Side-chain swaps in a minibinder against a Cohaesibacter Card1 endonuclease domain-containing protein

The target was a Card1 endonuclease domain-containing protein from Cohaesibacter.

Target sequence: MAQKKTLAELIAKSGAWLDEGRSGTLREAKRNRPASTLLASHFRAFERIKKRLFKGSLSISDLDPVEACIVEALQGCDLVLQTEEGILRAHTPQARRFITGGWLEEVACLAALEAGADEVRYGQSVRWRIDGYEGENEIDVIARFDQRLAFYSCKAFGAGYQRSNDRRRKKLMEALHEADNLADHFGSQNSFVGLILTTDLYDNYNRKPKYEALFGKARALNVQLITLDDMKWGRLIKAMALAKE

Starting binder: GLALLQEILALGEALFNALDDMPEKEVRKEFKKIIRMLLEWFNSNGNKIKYPDVYREFKKIRKEVMNDDYDADERDGMLMKVIVIVNRLIQAQ

In silico complex, binder last:
């Protein structure tokens, strides 16, 4: 009976290798779980307070109930400090990194574990060598589901989407091609590729995509789009689990 | 060196705190200055080689900033990312 390969061994098949000392840690992601899951499920509320948390100009008296729940979770994870005057701040470099995008990699990593991944890495530096040329990439989330690799690119773009916004449309398409390139470099035809976006790209009333060309291109590239509509914890787990199908 | 990173951080923090009180033209000029200073740091002492993943992220930001290719929300996000990058680099020293 053939021995199961590790995530590192599966990556090695592509001529690359993990830089084991340069990744996020699962312990830290688990510690921050109460906050990262709320940021995902209430991303629009988080967006409203993010800049003021970073700047240190958010007053606790200005919070609505959802924003207050988010702040409470961040405080419980030691990611936000409150002054005697009631001013809230993401007070450490680690907290600032978390609120500017690190939370999405962490919650996606945790969701992949809950979806049944045997191994996961997030913020993982990967080195490669091709024809004498060397390079390095950072992969947002890598998961191993049995003997299949899954790669997830994470982009915490603004939630709002308008069809007339050419800049946003271009950035979304670029993110899709970037995600596709990861599989070409580090995966195989059997690899799963997901692109996780915090942008509201699904029209629940009409039950259809808001940016049809993006979804069409994603299908052509065999990239699974995971969007703001998928950010509730249970739905995120199901979206990550598509890698098992 | 470290002194240059600390100066970049101070300028980035000052700009971020002043964003709502500055003319956009002046904000864009100051942001470009910060980006040029950070590029100078990466161009010194083998820092591109020591921090290649951070440098790759920085290059994407530099392209957009130097071409004025952003709106106000993107500006705020990129400036926050620059501050985070500089803090990471300071901690790595």
């Amino acid at each position: 009976m053939a021995q199961k390969k590790t995530l590192a061994e599966l990556i090695a098949k592509s001529g690359a290798w993990l830089d084991e000392g340069r990744s996020g840690t699962l312990r830290e992601a688990k510690r921050n779980r109460p906050a990262s899951t709320l940021l995902a499920s209430h991303f629009r509320a988080f967006e409203r307070i993010k800049k003021r948390l970073f700047k240190g100009s958010l007053s606790i008296s200005d919070l609505d109930p959802v924003e207050a729940c988010i702040v409470e979770a961040l405080q419980g994870c030691d990611l936000v400090l409150q002054t005697e005057e009631g001013i809230l701040r993401a007070h450490t470099p680690q907290a600032r990194r978390f609120i500017t995008g690190g939370w999405l990699e962490e919650v996606a990593c945790l969701a992949a574990l809950e979806a049944g991944a045997d191994e996961v890495r997030y913020g993982q530096s990967v080195r490669w060598r091709i024809d004498g040329y060397e390079g390095e990439n950072e992969i947002d989330v890598i998961a191993r589901f049995d003997q299949r690799l899954a790669f997830y690119s994470c982009k915490a773009f603004g939630a709002g989407y308008q069809r007339s916004n050419d800049r946003r449309r271009k950035k979304l398409m670029e993110a899709l091609h970037e995600a596709d390139n990861l599989a070409d470099h580090f995966g195989s035809q059997n690899s799963f590729v997901g692109l996780i976006l915090t942008t509201d790209l699904y029209d629940n009333y009409n039950r259809k995509p808001k940016y049809e060309a993006l979804f069409g291109k994603a299908r052509a590239l065999n990239v699974q789009l995971i969007t703001l509509d998928d950010m509730k914890w249970g739905r995120l787990i199901k979206a990550m689990a598509l890698a098992k199908e | 060196g470290l002194a240059l990173l600390q100066e970049i951080l101070a300028l980035g923090e000052a700009l971020f705190n002043a964003l709502d009180d500055m003319p956009e033209k002046e904000v864009r000029k100051e942001f470009k200055k910060i980006i040029r200073m950070l590029l100078e740091w990466f161009n010194s002492n083998g820092n591109k080689i020591k921090y290649p993943d951070v440098y790759r992220e920085f290059k994407k930001i530099r392209k957009e900033v130097m071409n004025d290719d952003y709106d106000a929300d993107e500006r705020d996000g990129m400036l926050m990312k620059v501050i985070v990058i500089v803090n990471r680099l300071i901690q790595a020293q």

All structures and binding outcomes below were predicted by computation, and none was measured.

The first round swapped the binder's phenylalanine 16 to aspartate in helix 1, where the ring had rested on target Lys51, Phe54 and Lys55. The swap seemed to diminish predicted affinity greatly. The variant could not be placed reliably on the target, probably because a small charged group cannot replace a ring against aromatic and lysine carbon atoms.

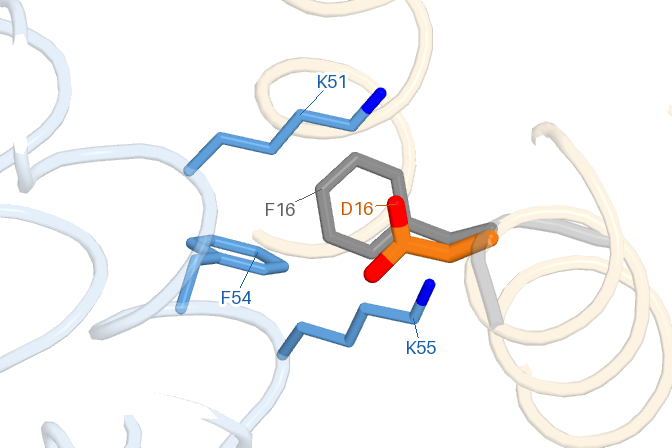
Phenylalanine 16 (gray) to aspartate (orange), overlaid on the earlier pose, with target Lys51, Phe54 and Lys55 (blue). Here and below, any dashes link polar atoms that lie close in one sampled model; some don't hold up in repeat predictions, and the text doesn't count them.

Round 2 combined lysine 60 to arginine, aspartate 69 to arginine and aspartate 76 to glutamate. The old residues had formed salt bridges with target Glu178, Arg167 and Lys51, respectively. The model indicated a weaker interface. Of these bridges only the one to Lys51 survived, which may explain the decline, although no swap was isolated.

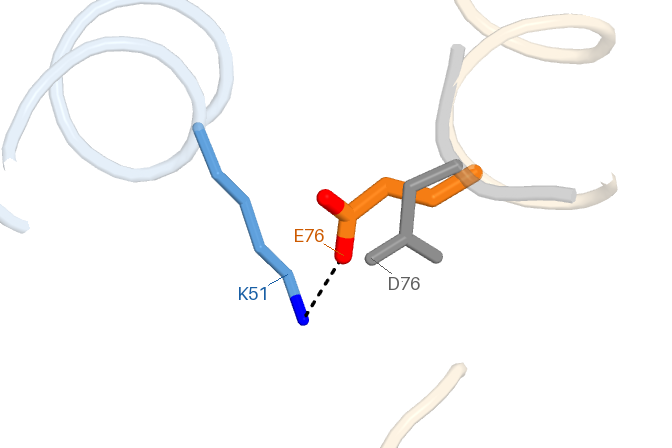
Aspartate 76 to glutamate, with target Lys51.

Round 3 changed aspartate 73 to glutamate, at a helix 4 position with no consistent target contact. This binder was predicted to outbind the running best and replaced it. Glu73 formed a salt bridge with target Arg168, suggesting that the extra reach outweighed repulsion from the target's nearby Glu47.

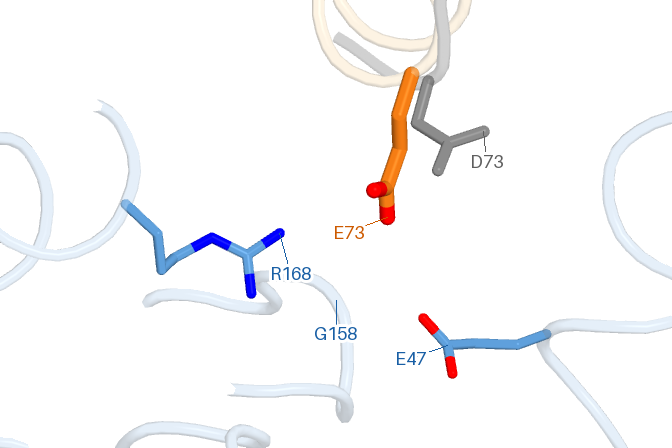
Aspartate 73 to glutamate, with target Glu47, Gly158 and Arg168.

Round 4 swapped arginine 56 to glutamine in helix 3. The arginine had hydrogen-bonded to the target's Glu136 backbone and lain against its Asn137. As modelled, the swap made the binder stickier toward the target, and it was kept. Gln56 only grazed those residues, so the contacts did not explain the gain.

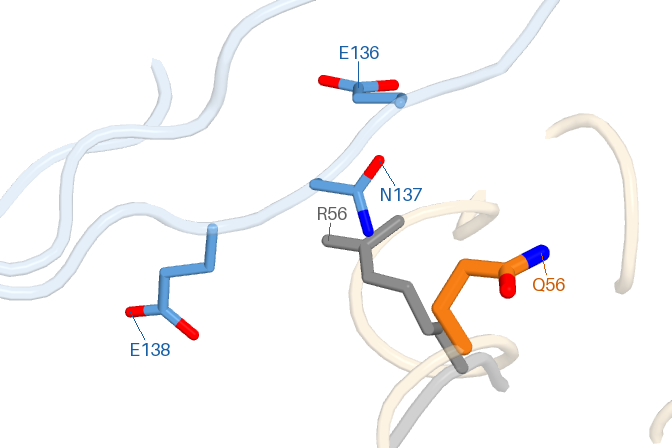
Arginine 56 to glutamine, with target Glu136, Asn137 and Glu138.

Round 5 changed valine 54 to asparagine in helix 3, where valine had brushed target Arg22. Computed affinity fell relative to the running best. Asn54 held no consistent target contact, and its poorer helix-forming tendency may have mattered more than that small loss.

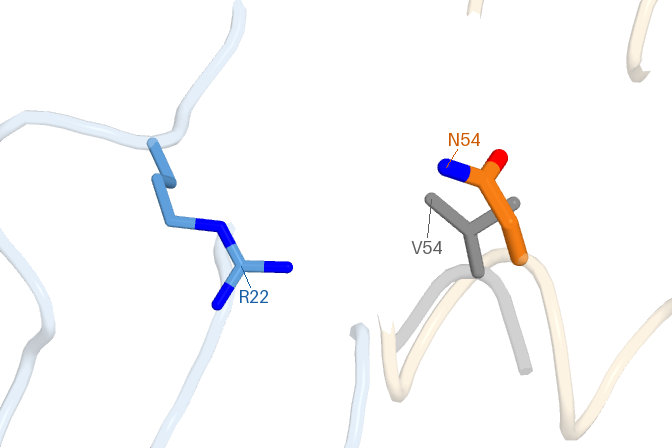
Valine 54 to asparagine, with target Arg22.

Round 6 swapped tyrosine 70 to glutamate in the loop before helix 4, where tyrosine had only skimmed target Arg167. Predicted affinity appeared to drop sharply. Glu70 made equally little contact despite its complementary charge, and binder Glu73 lost its bridge to target Arg168. The ring may have helped to shape the loop.

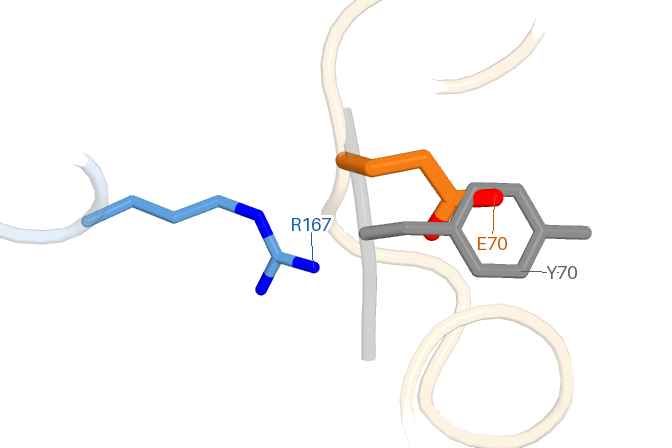
Tyrosine 70 to glutamate, with target Arg167.

Round 7 changed the same lightly contacting tyrosine 70 to methionine. According to the model, the interface weakened, though less than with glutamate. Met70 again skimmed target Arg167, and the bridge to target Arg168 again disappeared, suggesting that a flexible nonpolar chain only partly replaced the ring.

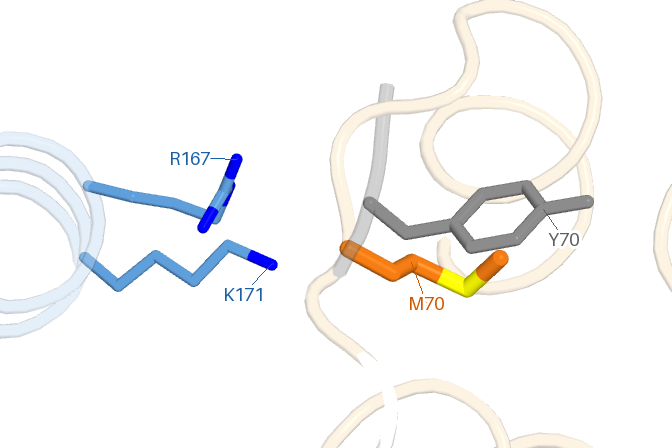
Tyrosine 70 to methionine, with target Arg167 and Lys171.

Round 8 combined aspartate 69 to proline, glutamate 73 to glycine and aspartate 76 to proline. Between them, these acids had paired with target Arg167, Lys170, Arg168 and Lys51. The variant was predicted to underperform the running best by a wide margin. No dependable binding pose emerged, plausibly because the charges were gone and glycine and proline destabilized helix 4.

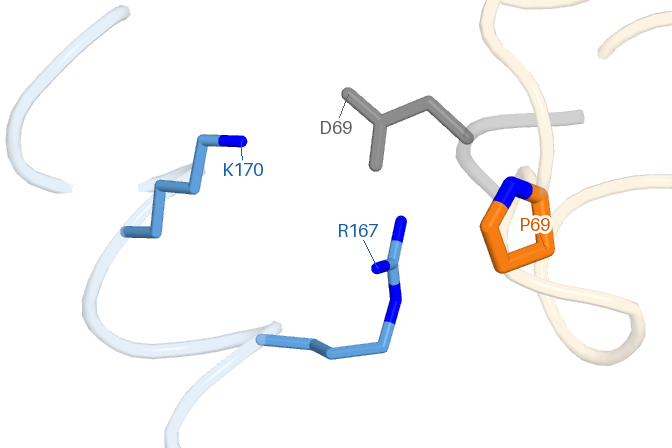
Aspartate 69 to proline, overlaid on the earlier pose, with target Arg167 and Lys170.

Round 9 swapped glycine 77 to aspartate, at a helix 4 site without a regular target partner. Computed affinity improved over the running best, and the swap was carried forward. Asp77 formed a salt bridge with target Lys50, and replacing glycine may also have steadied the helix.

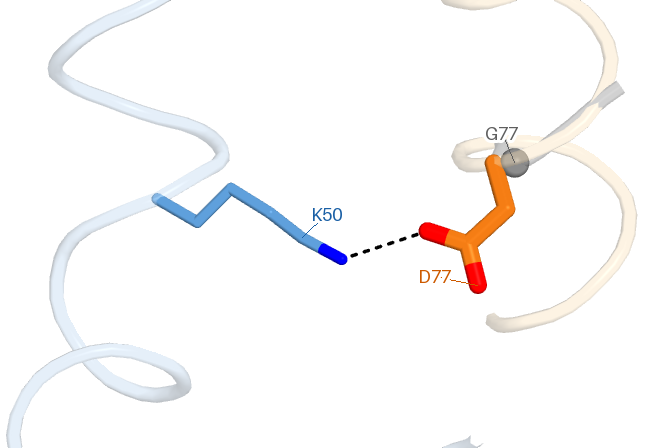
Glycine 77 to aspartate, with target Lys50.

Round 10 changed valine 54 to proline, where valine still brushed target Arg22. This seemed to diminish modelled affinity. Pro54 had no lasting target contact. Like asparagine, proline may have disturbed the start of helix 3.

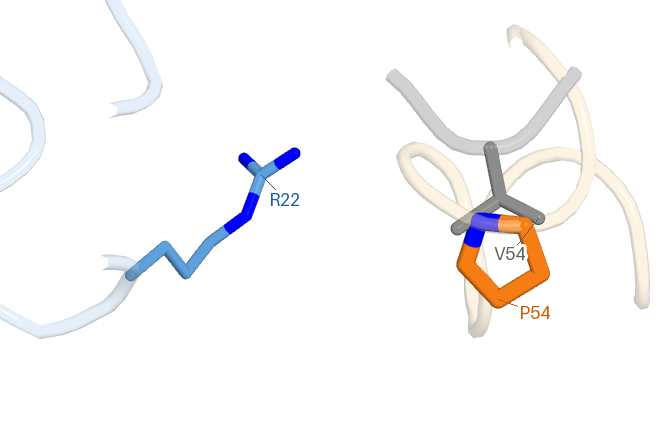
Valine 54 to proline, with target Arg22.

Round 11 combined glutamate 13 to glutamine, phenylalanine 16 to threonine and aspartate 53 to histidine. The acids had paired with target Arg96 and Arg22, respectively, and the ring had covered the patch around target Phe54. The model indicated a much weaker interface. Both salt bridges vanished, although His53 hydrogen-bonded to target Arg22, and Thr16 reached only target Lys55. Lost charge pairing and lost packing could both have contributed.

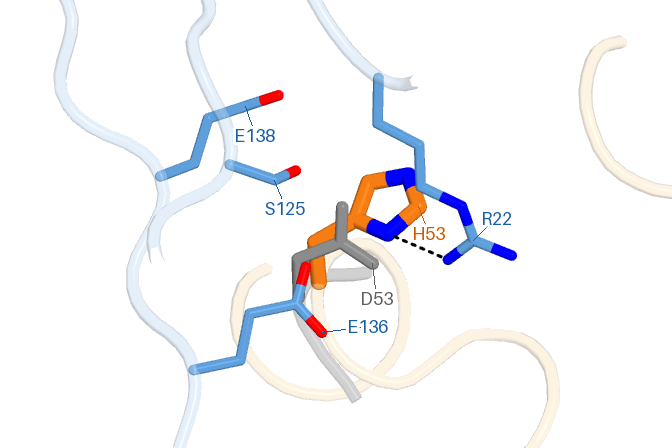
Aspartate 53 to histidine, with target Arg22, Ser125, Glu136 and Glu138.

Round 12 swapped valine 84 to tyrosine in helix 4, where valine had nestled against target Phe54, Arg96 and Arg97. In the prediction, the binder became far less sticky. Tyr84 lay against target Pro93 and Arg97 instead, suggesting that the ring was too large for the site beside target Phe54.

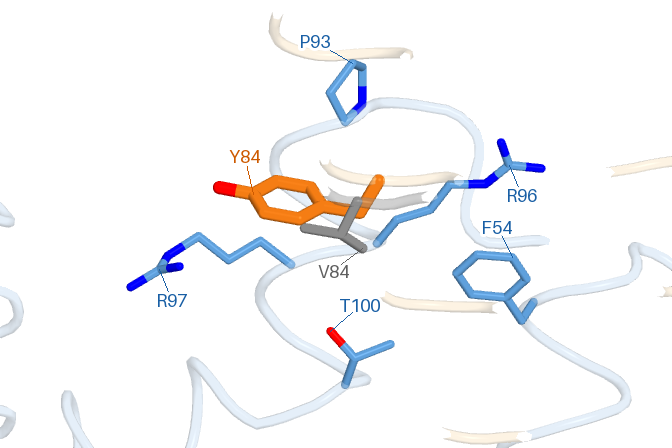
Valine 84 to tyrosine, with target Phe54, Pro93, Arg96, Arg97 and Thr100.

Round 13 changed glutamine 56 to asparagine, where glutamine had grazed target Glu136 and Asn137. The variant was predicted to match the running best and was not adopted. Asn56 hydrogen-bonded to the target's Glu136 backbone, as arginine once had, so that bond seemed to add little.

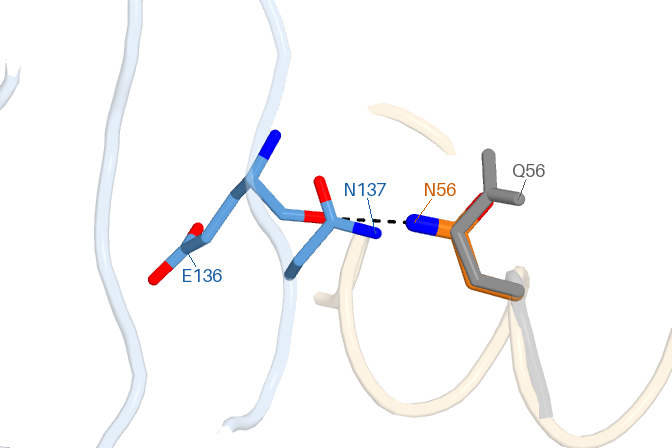
Glutamine 56 to asparagine, with target Glu136 and Asn137.

Round 14 combined glutamate 57 to arginine, aspartate 69 to leucine and isoleucine 83 to valine. Glu57 had sat near target Glu138, Asp69 had paired with target Arg167 and Lys170, and Ile83 had touched target Phe54. Expected affinity fell below that of the running best. Arg57 bridged to target Glu138 and Val83 kept its contact, while Leu69 made only a backbone hydrogen bond to target Lys171. Losing that position's charge may have outweighed the new pairing.

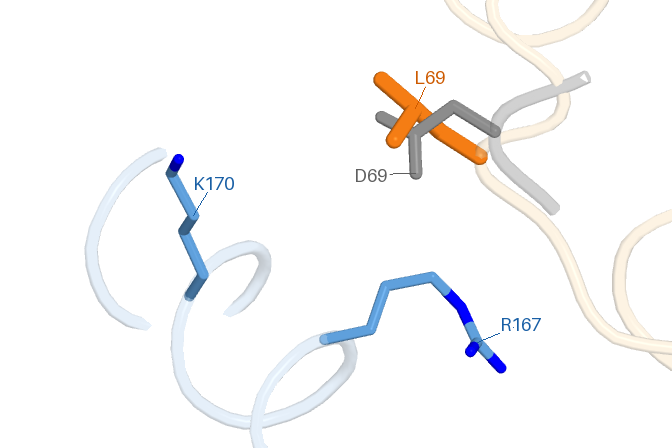
Aspartate 69 to leucine, with target Arg167 and Lys170.

Round 15 combined glutamine 56 to arginine, asparagine 87 to glycine and arginine 88 to glutamate. Gln56 had made only glancing contacts. In helix 4, Asn87 had rested on target Pro93, and Arg88 had bridged to target Glu138 while lying against the like-charged target Arg97. The swaps seemed to enhance predicted affinity and were kept. Binder Glu88 and Glu57 now paired with target Arg97, Arg56 paired with target Glu136 and Glu138, and Gly87 hardly reached target Pro93. Better charge matching was the likely reason. Given round 4, the value of Arg56 may have depended on its neighbors, and no single swap could be credited.

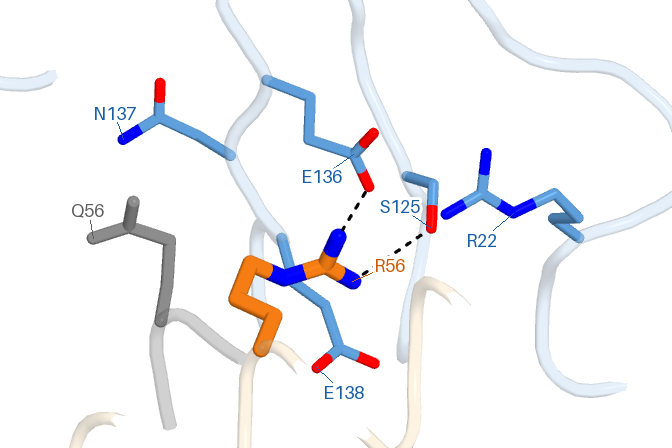
Glutamine 56 to arginine, with target Arg22, Ser125, Glu136, Asn137 and Glu138.

Round 16 swapped aspartate 77 to methionine, where aspartate had paired with target Lys50. The modelled interface stayed about as strong, and aspartate was retained. Met77 leaned on target Thr100, so either packing compensated for the salt bridge or replacing glycine had been what mattered.

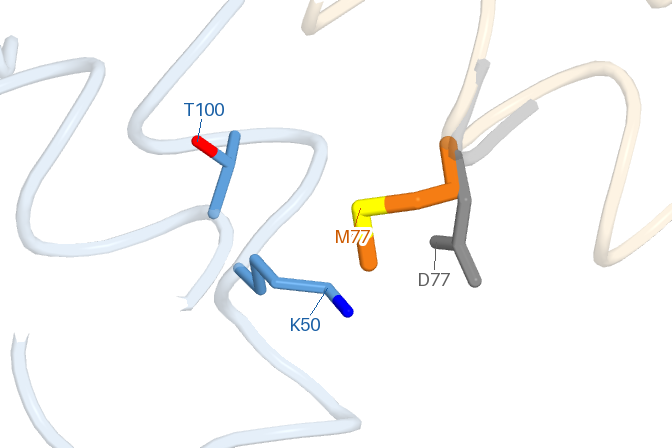
Aspartate 77 to methionine, with target Lys50 and Thr100.

Round 17 changed asparagine 17 to glycine in helix 1, where asparagine had lightly touched target Lys55. The binder was computed to be no more or less sticky, and the running best stood. Gly17 made similarly faint contact, suggesting that this side chain contributed little.

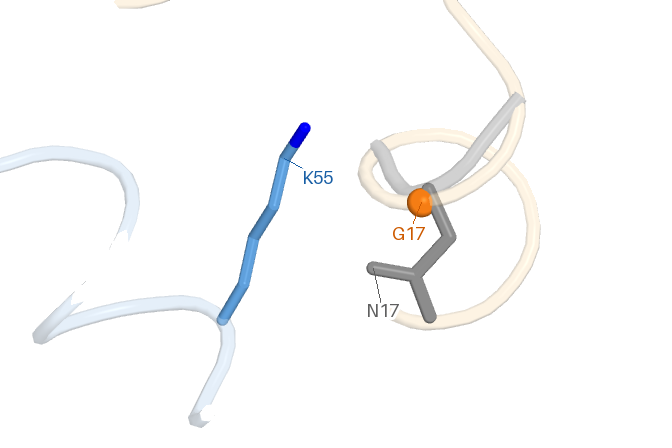
Asparagine 17 to glycine, with target Lys55.

The best design overall came from round 15 and was predicted to bind far better than the start. It differed by Glu73, Asp77, Gly87 and Glu88, with position 56 back at arginine.

Final binder: GLALLQEILALGEALFNALDDMPEKEVRKEFKKIIRMLLEWFNSNGNKIKYPDVYREFKKIRKEVMNDDYDAEERDDMLMKVIVIVGELIQAQ

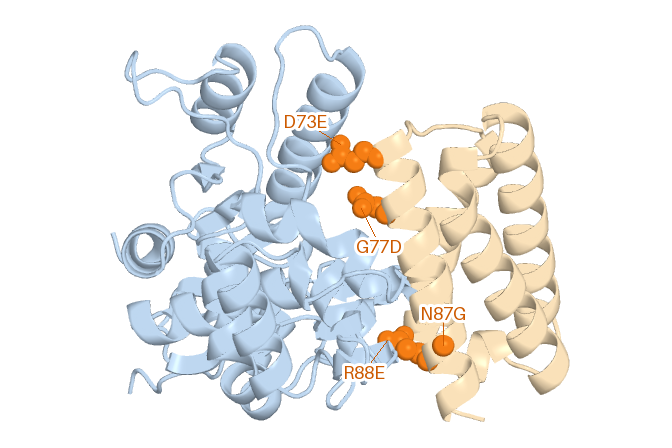
The final complex, with the target pale blue, the binder pale orange and side chains that differ from the start as orange spheres.

The predictions favored a nonpolar patch against target Phe54, built from an aromatic ring at binder position 16, a compact side chain at 84, and Met80 and Ile83. Around it they favored acids facing the target's basic residues. In binder-to-target order, the pairs were Glu13 with Arg96, Asp53 with Arg22, Glu57 and Glu88 with Arg97, Glu64 with Lys171, Asp69 and Glu74 with Arg167, Glu73 with Arg168, and Asp76 with Lys51, though most were not tested singly. Binder position 77 accepted aspartate or methionine, and Arg56 suited the target's acidic strand when accompanied by Gly87 and Glu88. The predictions disfavored a small polar residue at binder position 16, a bulky ring at 84, combinations that removed Asp69, and the tested replacements of Val54 and Tyr70, even though those two hardly met the target.